A serine on one of the target's helices sits in the middle of this site, hydrogen-bonded to the binder's backbone, with hydrophobic side chains around it and charged ones nearby. The target is an immunity protein from Pseudomonas, possibly a single domain of it, and the binder is a 119-residue nanobody.

Target sequence: MNSIYEIVTNEKPIDVILFLIGRTSIDHPKLDRLYSLSGWPHIDNMLLIELIESMRLSGLIASENGRYVKGPNWKAPQFMLEKKYTL

Starting nanobody: QLQLVETGGGLVKPGGSLRLSCVVSGFVSEYALLAWVRQAPGKELEWVSSIIGDYGGAYYEDSVKGRFTISTDNAKNTLYLQMSSLKPEDTAVYYCARILDENFEMSYWGQGTQVTVSS

Predicted structure:
């Protein structure tokens, strides 16, 4: 979808991850592929792993059965609250 | 070698303000989880606030929301805690930390800075 691509391209990685997890669970290979295909020049899989671990430790996300889900401290990113994108 | 050095503690009257600083020496990525943790006399460590570099939002323990603000500078060499509307129950040693585990067993810590809120 054009709006998903715009979100991945335009928003900070932490906010993209919060958005995607807010919609559904996602596994790490799919998340890594999404960033690899988007061409985001400032994140690779090693940095993505570190970001995910920081988010898990902060309670923003959790792991269930090999997938990332909402954590107890999950919060919608600001661009969702502002309804910046149409879906 | 990661080192964390806290400064800015002191004695302040209730309702007062302090700004704590934590100078970070060594490599810390922009995605690192950094935190302020405090320990009052005779009590367990209590998480106060966390931030994930410049990309993440700030997170706060309920008792300090609206009174404390965590931030970093652009280079992530310094972590700040702006404290306002201070209360006697905020009295503690405040530690800066690089959080690597849920139990703080593999995390890096500073030596702490004392904050005392008293009349």
């Amino acid at each position: 979808m054009n709006s998903i691509y715009e979100i991945v391209t335009n928003e900070k990685p932490i906010d993209v991850i919060l958005f995607l997890i807010g919609r559904t669970s996602i596994d790490h290979p799919k998340l890594d592929r999404l960033y690899s295909l988007s061409g985001w020049p400032h994140i690779d899989n090693m940095l993505l792993i570190e970001l995910i671990e920081s988010m898990r430790l902060s309670g923003l996300i959790a792991s269930e059965n090999g997938r990332y889900v909402k954590g107890p401290n999950w919060k919608a990113p600001q661009f969702m609250l502002e309804k910046k994108y149409t879906l | 070698q990661l080192q964390l050095v806290e400064t800015g503690g002191g004695l302040v009257k209730p309702g007062g303000s302090l700004r704590l600083s934590c100078v970070v020496s060594g490599f810390v990525s922009e995605y690192a989880l950094l935190a302020w943790v405090r320990q009052a006399p005779g009590k367990e460590l209590e998480w106060v606030s966390s931030i994930i570099g410049d990309y993440g939002g700030a997170y706060y323990e309920d008792s300090v929301k609206g009174r404390f603000t965590i931030s970093t500078d652009n280079a992530k060499n310094t972590l700040y805690l702006q404290m306002s509307s201070l209360k006697p129950e905020d009295t503690a040693v405040y530690y800066c930390a690089r959080i690597l585990d849920e139990n703080f067993e593999m995390s890096y810590w500073g030596q702490g800075t004392q904050v005392t809120v008293s009349s």

All structures and outcomes here are computed from models of the binding interface, and none is measured. Numbering runs sequentially along each chain and follows no antibody scheme.

At the start, the binder's CDR1 loop meets that serine, target S54, through Y31 and L33, while binder S29 hydrogen-bonds to target E50. CDR2 contributes I52, Y55 and Y59. In CDR3, R98 and E102 form salt bridges with target E50 and R56, respectively.

With Y31F, predicted binding improves. The CDR1 ring still lies against target I43, L47 and L51, keeps its backbone hydrogen bond to S54, and now also reaches target P13. This patch is nonpolar, so it probably suits a ring without a hydroxyl. The design becomes the running best.

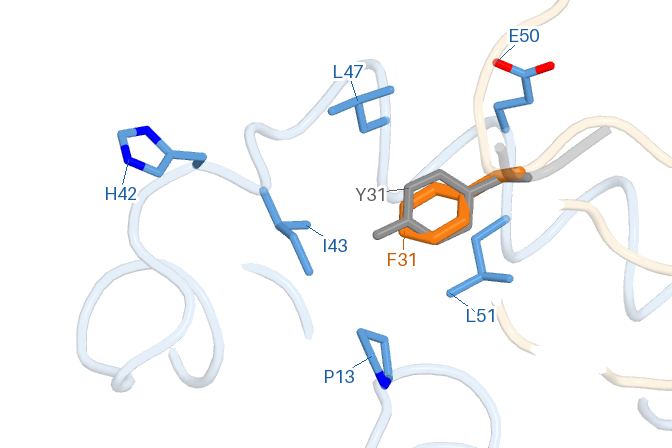
Y31F, with the old side chain in gray, the new one in orange, and target P13, I43, L47, L51 and their neighbors in blue. Each close-up shows one of several predicted models, with close polar atoms joined by dashes; the discussion ignores those that don't recur across predictions.

Carrying A32H+S50Y, the binder is predicted to bind far worse than the running best. Binder A32 only grazes target E50 and S54, and binder S50 has no consistent contact. The variant cannot be placed reliably on the target. Both substitutions add bulk and may crowd the loops, but their effects cannot be separated.

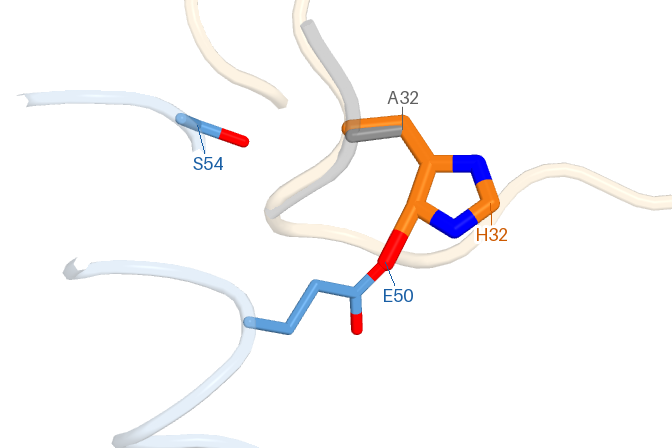
A32H beside target E50 and S54.

The F31R+I52W variant is a drop, with much weaker predicted binding and no dependable pose. Arginine brings a charge to the nonpolar patch under binder F31. Tryptophan puts a large ring where binder I52 fits against target S54 and M55. Either could be enough to disrupt the interface.

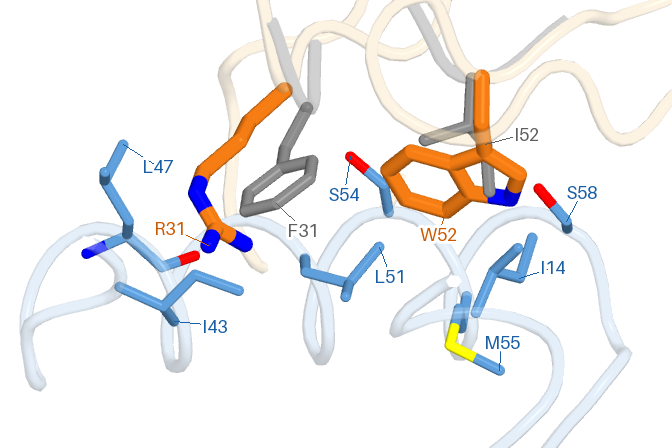
F31R+I52W laid onto the earlier design's pose, with target I14, I43, L47, L51, S54 and M55.

With Y59M, modelled binding holds steady. Methionine keeps the tyrosine's contact with target L60 and adds N73, while binder I52 picks up target I14. This CDR2 position apparently does not need an aromatic ring, but the added contacts bring no clear benefit, and Y59 stays.

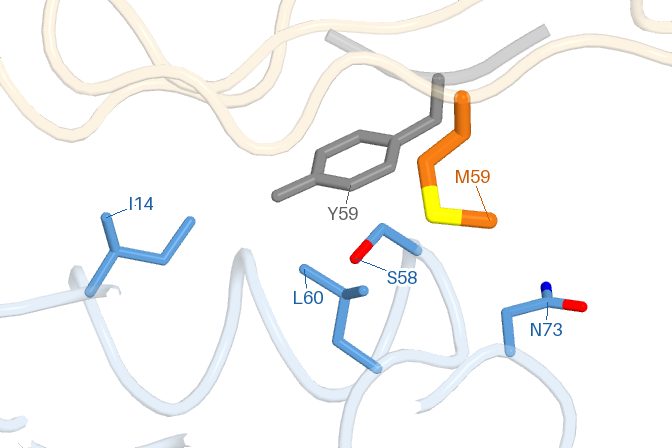
Y59M near target I14, S58, L60 and N73.

Carrying R98N, the binder is expected to bind far worse than the running best. Arginine forms a salt bridge with target E50, which the shorter, neutral asparagine cannot reproduce, and the model finds no convincing pose. Since this substitution comes alone, the charge pair is a likely anchor for CDR3.

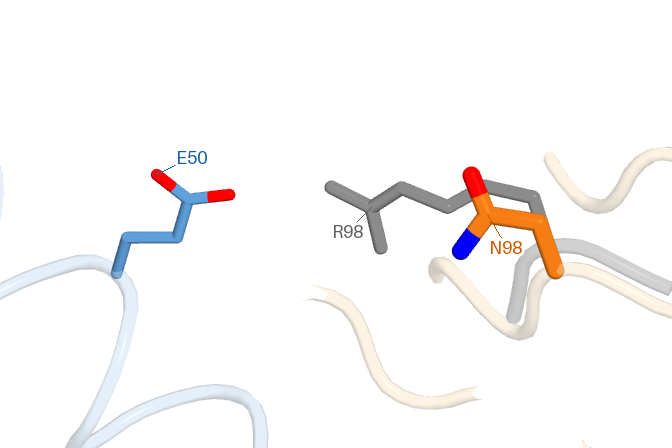
R98N with target E50.

The Y55F+L100I variant brings no predicted gain or loss. The ring at binder position 55 shifts from target K12 and P13 to P13 and I14, and position 100 only brushes target L57 either way. Elsewhere, binder L33 gains target S58, binder I52 gains target I14, and binder Y59 trades target L60 for N73. The hydroxyl at 55 looks dispensable, and neither substitution is carried forward.

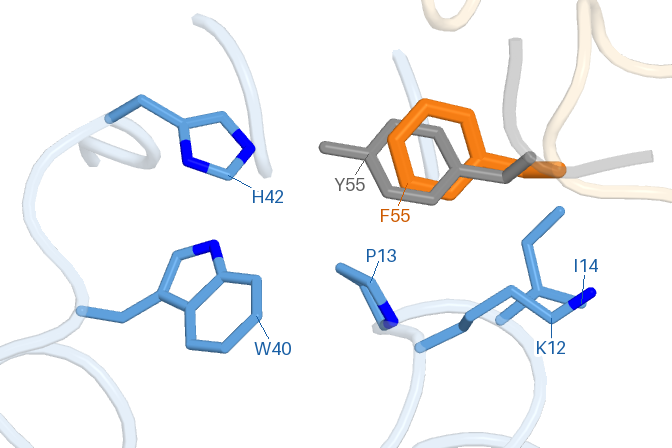
Y55F among target K12, P13, I14, W40 and H42.

With E102W, predicted binding weakens. The CDR3 glutamate pairs with target R56 and rests against L57. Tryptophan gives up both for a hydrogen bond to the backbone of target L57, which seems not to repay the lost salt bridge. E102 stays.

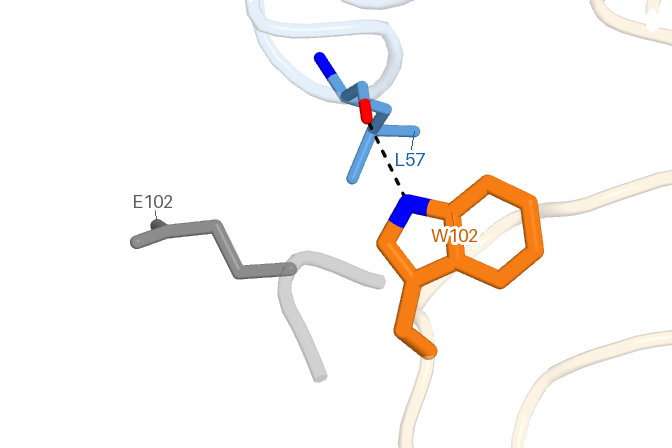
E102W beside target L57, with the old binder laid onto the new pose.

Carrying F31R+L33T, the binder binds far worse than the running best in the prediction, and its placement becomes uncertain. Both original residues hydrogen-bond to target S54 through their backbones. F31 also covers the nonpolar patch, and L33 leans on target S54 and L57. More polar side chains plausibly loosen this stretch of CDR1, though neither is tested alone.

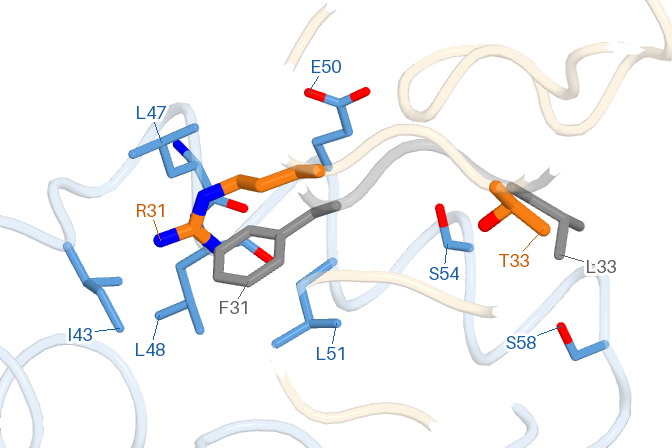
F31R+L33T laid onto the earlier design's pose, with target I43, L47, L51, S54 and S58.

The F31Y+L33T variant is dropped, as its computed binding is far worse and no reliable pose emerges. Tyrosine at binder position 31 is the less favored ring, yet it supports a defined interface in the starting design. Suspicion therefore falls on threonine, which is shorter and more polar than leucine and may not reach target L57.

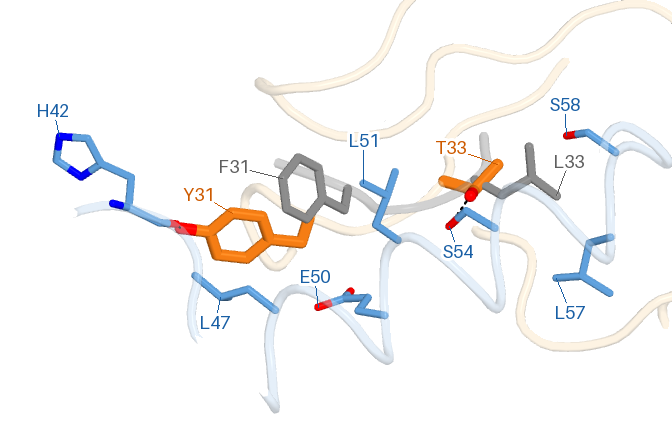
F31Y+L33T with target H42, L47, L51, S54, L57 and S58.

With G57A, predicted binding is about unchanged. The CDR2 glycine sits at the edge of target I14, whereas alanine makes no lasting contact, and binder I52 now meets target I14. A methyl group appears to be tolerated here without helping, so G57 remains.

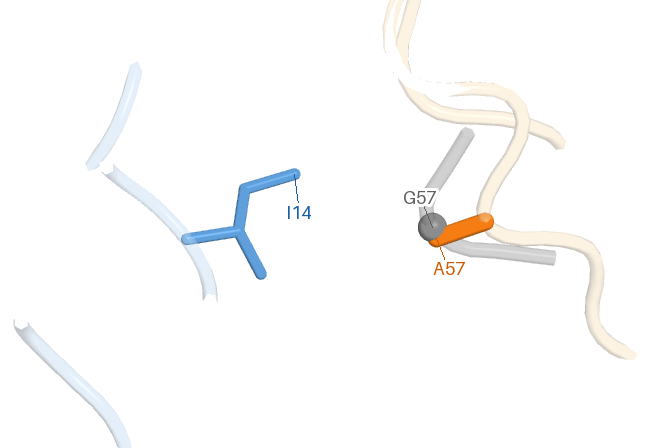
G57A near target I14.

Carrying L33I, the binder is predicted to fall far below the running best. Leucine lies against target S54 and L57 and bonds to S54 through its backbone, while the isoleucine variant has no trustworthy pose. The side chains match in size and are similarly hydrophobic, so shape is the likely cause. Isoleucine, like threonine, branches right beside the backbone, which may disturb the close approach to the helix.

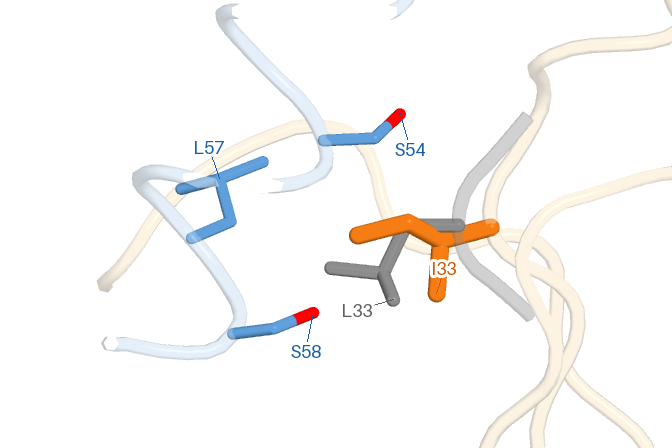
L33I with target S54, L57 and S58.

The A58G+Y59L variant is a keeper, predicted to bind the target better. Binder A58 has no stable contact, but glycine makes a backbone hydrogen bond to target K75. Leucine keeps target L60 and adds S58 and N73, while binder L33 and I52 gain target S58 and I14, respectively. A more flexible backbone and a compact side chain may let CDR2 settle closer, though the credit cannot be divided. Both join Y31F in the running best.

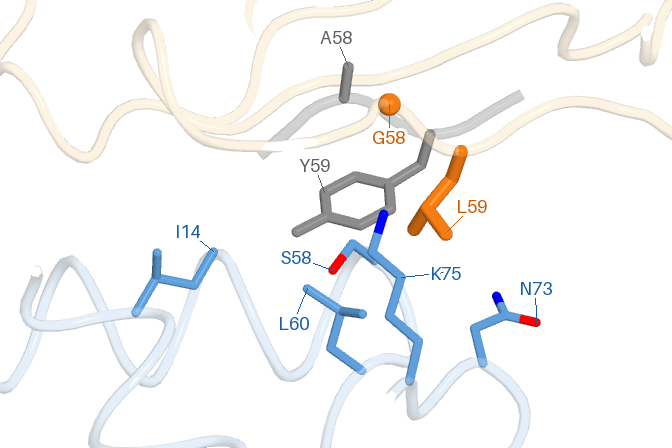
A58G+Y59L among target I14, S58, L60, N73 and K75.

With Y55T+G57N, modelled binding weakens sharply and the pose is unresolved. In the running best, binder Y55 covers target K12, P13 and I14, and the backbone of binder G57 bonds to target K75. Threonine probably cannot cover the same surface, and asparagine may alter the turn. Neither is kept.

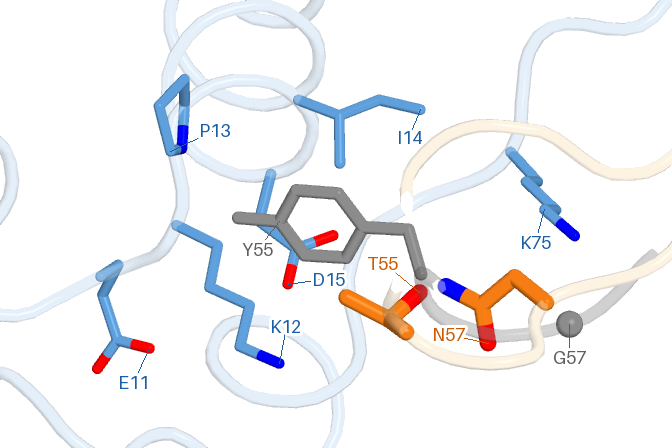
Y55T+G57N laid onto the earlier design's pose, with target K12, P13, I14, D15 and K75.

Carrying F31M, the binder is expected to bind worse than the running best. Methionine retains target L51 and the backbone bond to S54 and touches E50, but loses P13, I43 and L47. Binder D54 gains a backbone hydrogen bond to target K12, and binder E102 slips off target L57. Hydrophobicity alone seems insufficient at position 31, where a broad ring spans more of the patch.

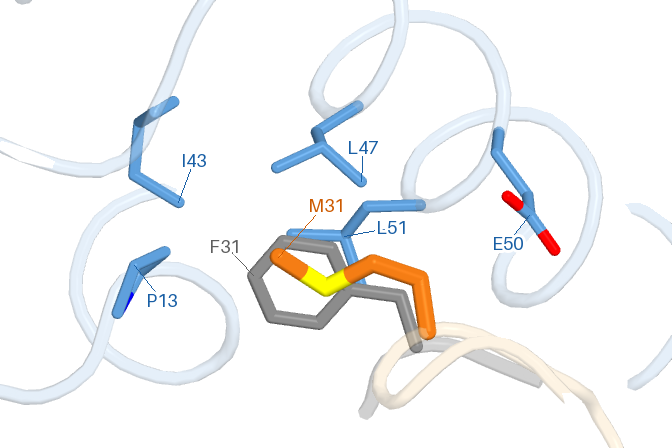
F31M with target P13, I43, L47, E50 and L51.

The E30L+I52S variant is a drop, far worse in predicted binding and without a settled pose. Leucine lacks the polar group of binder E30, which hydrogen-bonds to target H42. Serine removes most of the bulk that binder I52 sets against target I14, S54 and M55. Either loss could be responsible.

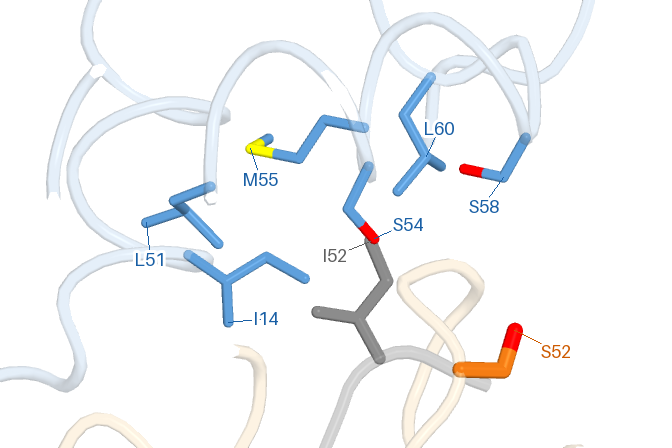
I52S among target I14, L51, S54, M55, S58 and L60.

With F31I+I52Q, computed binding falls steeply, and no clear binding mode remains. Isoleucine lacks the reach of the ring across target P13, I43, L47 and L51. Glutamine brings a polar amide to target I14 and M55. Both look like poor matches, but this design isolates neither.

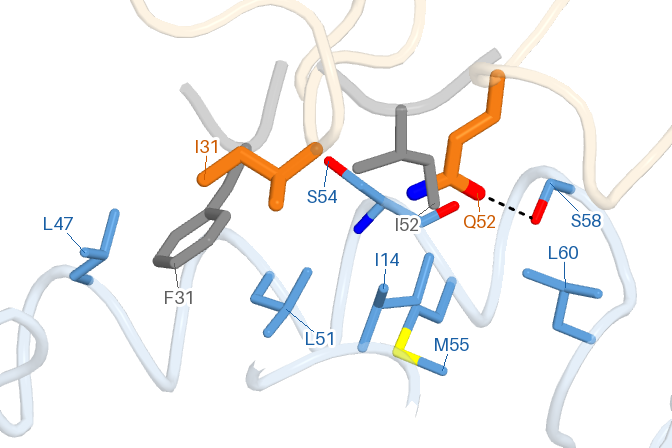
F31I+I52Q with target I14, L47, L51, S54 and M55.

Carrying L33I+L59F, the binder is modelled to bind far worse than the running best. Isoleucine still touches target S54 but loses the backbone hydrogen bond, along with target L57 and S58. Phenylalanine keeps target S58 and L60 and loses N73, and binder Y55 trades target K12 for K75. Since L33I is very costly alone, it probably explains much of this result.

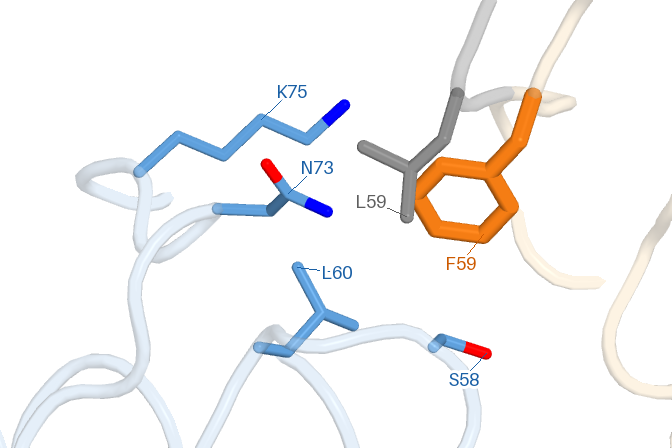
L59F beside target S58, L60, N73 and K75.

The Y55W+G57D variant is a keeper, with better predicted binding. Where tyrosine lies along target K12, P13 and I14, tryptophan spans I14, L60 and K75, hydrogen-bonds to D15 and makes a backbone bond to K12. Its larger ring offers both nonpolar surface and an NH donor. Aspartate replaces the glycine's backbone bond to target K75 with a salt bridge, and binder D54 gains a backbone bond to target K12. Either substitution could drive the gain, and both enter the running best.

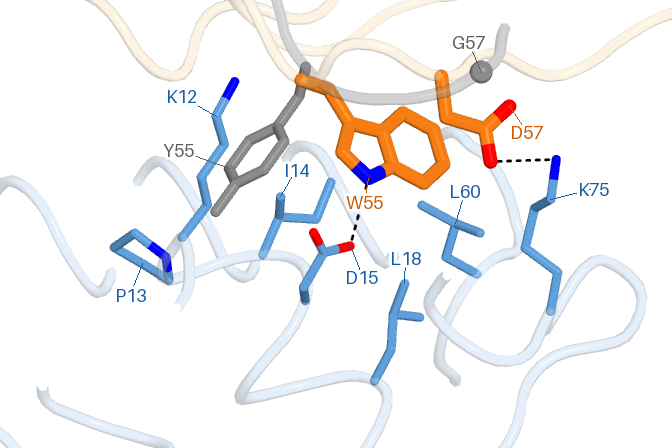
Y55W+G57D among target K12, I14, D15, L60 and K75.

With W55Y+L59Y, predicted binding weakens greatly. Tyrosine at binder position 55 touches only target K12, giving up the tryptophan's hydrogen bonds and wider packing. Tyrosine at 59 keeps target L60 but exchanges S58 and N73 for K75. The backbone bonds from binder D54 to target K12 and from binder G58 to target K75 also vanish, suggesting that the CDR2 residues fit as a unit. The running best stands.

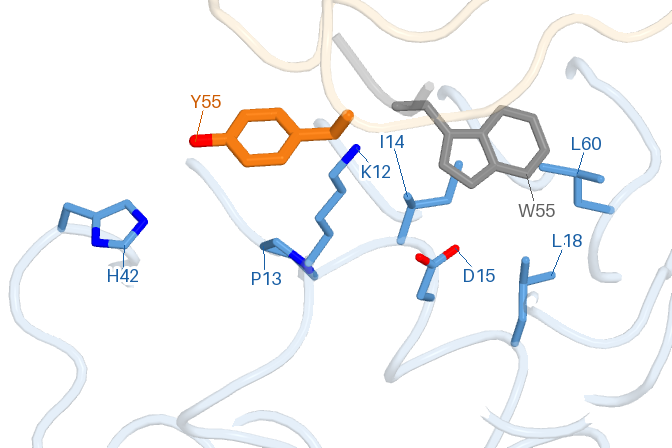
W55Y with target K12, P13, I14, D15 and L60.

The best design overall carries Y31F+Y55W+G57D+A58G+Y59L. It is predicted to bind far better than the starting nanobody, and its interface is modelled with confidence.

Final nanobody: QLQLVETGGGLVKPGGSLRLSCVVSGFVSEFALLAWVRQAPGKELEWVSSIIGDWGDGLYEDSVKGRFTISTDNAKNTLYLQMSSLKPEDTAVYYCARILDENFEMSYWGQGTQVTVSS

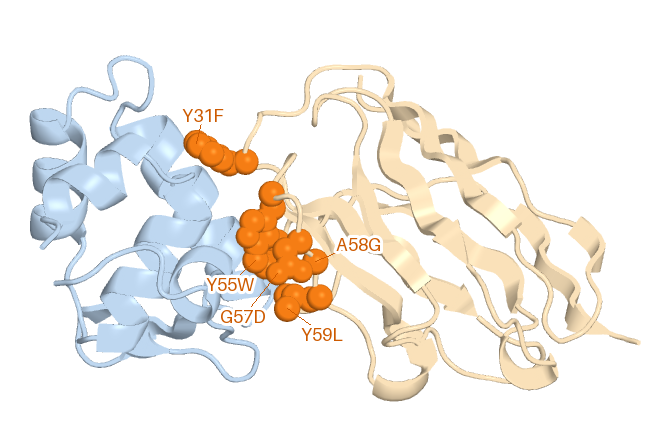
The whole final complex, with the target in pale blue, the binder in pale orange, and side chains that differ from the start as orange spheres.

The predictions favor a binder that surrounds target S54 with well-fitted hydrophobic side chains. In CDR1, that means phenylalanine at 31 across target P13, I43, L47 and L51, and leucine at 33 along the helix, with both backbones bonded to the serine. Isoleucine at binder position 52 suits target I14 and M55, although its replacements are only tested in pairs.

In the rest of CDR2, the favored combination is tryptophan at 55 reaching target D15, aspartate at 57 and glycine at 58 engaging target K75, and leucine at 59 against target L60. These gains also come in pairs, so individual contributions remain uncertain. CDR3 does best with complementary charges, R98 facing target E50 and E102 facing target R56.

The predictions disfavor breaking those CDR3 salt bridges, removing the ring at binder position 31, or branching next to the backbone at 33. Less directly, they argue against polar or oversized residues at 52, a small residue at 55, and added bulk at 32 and 50.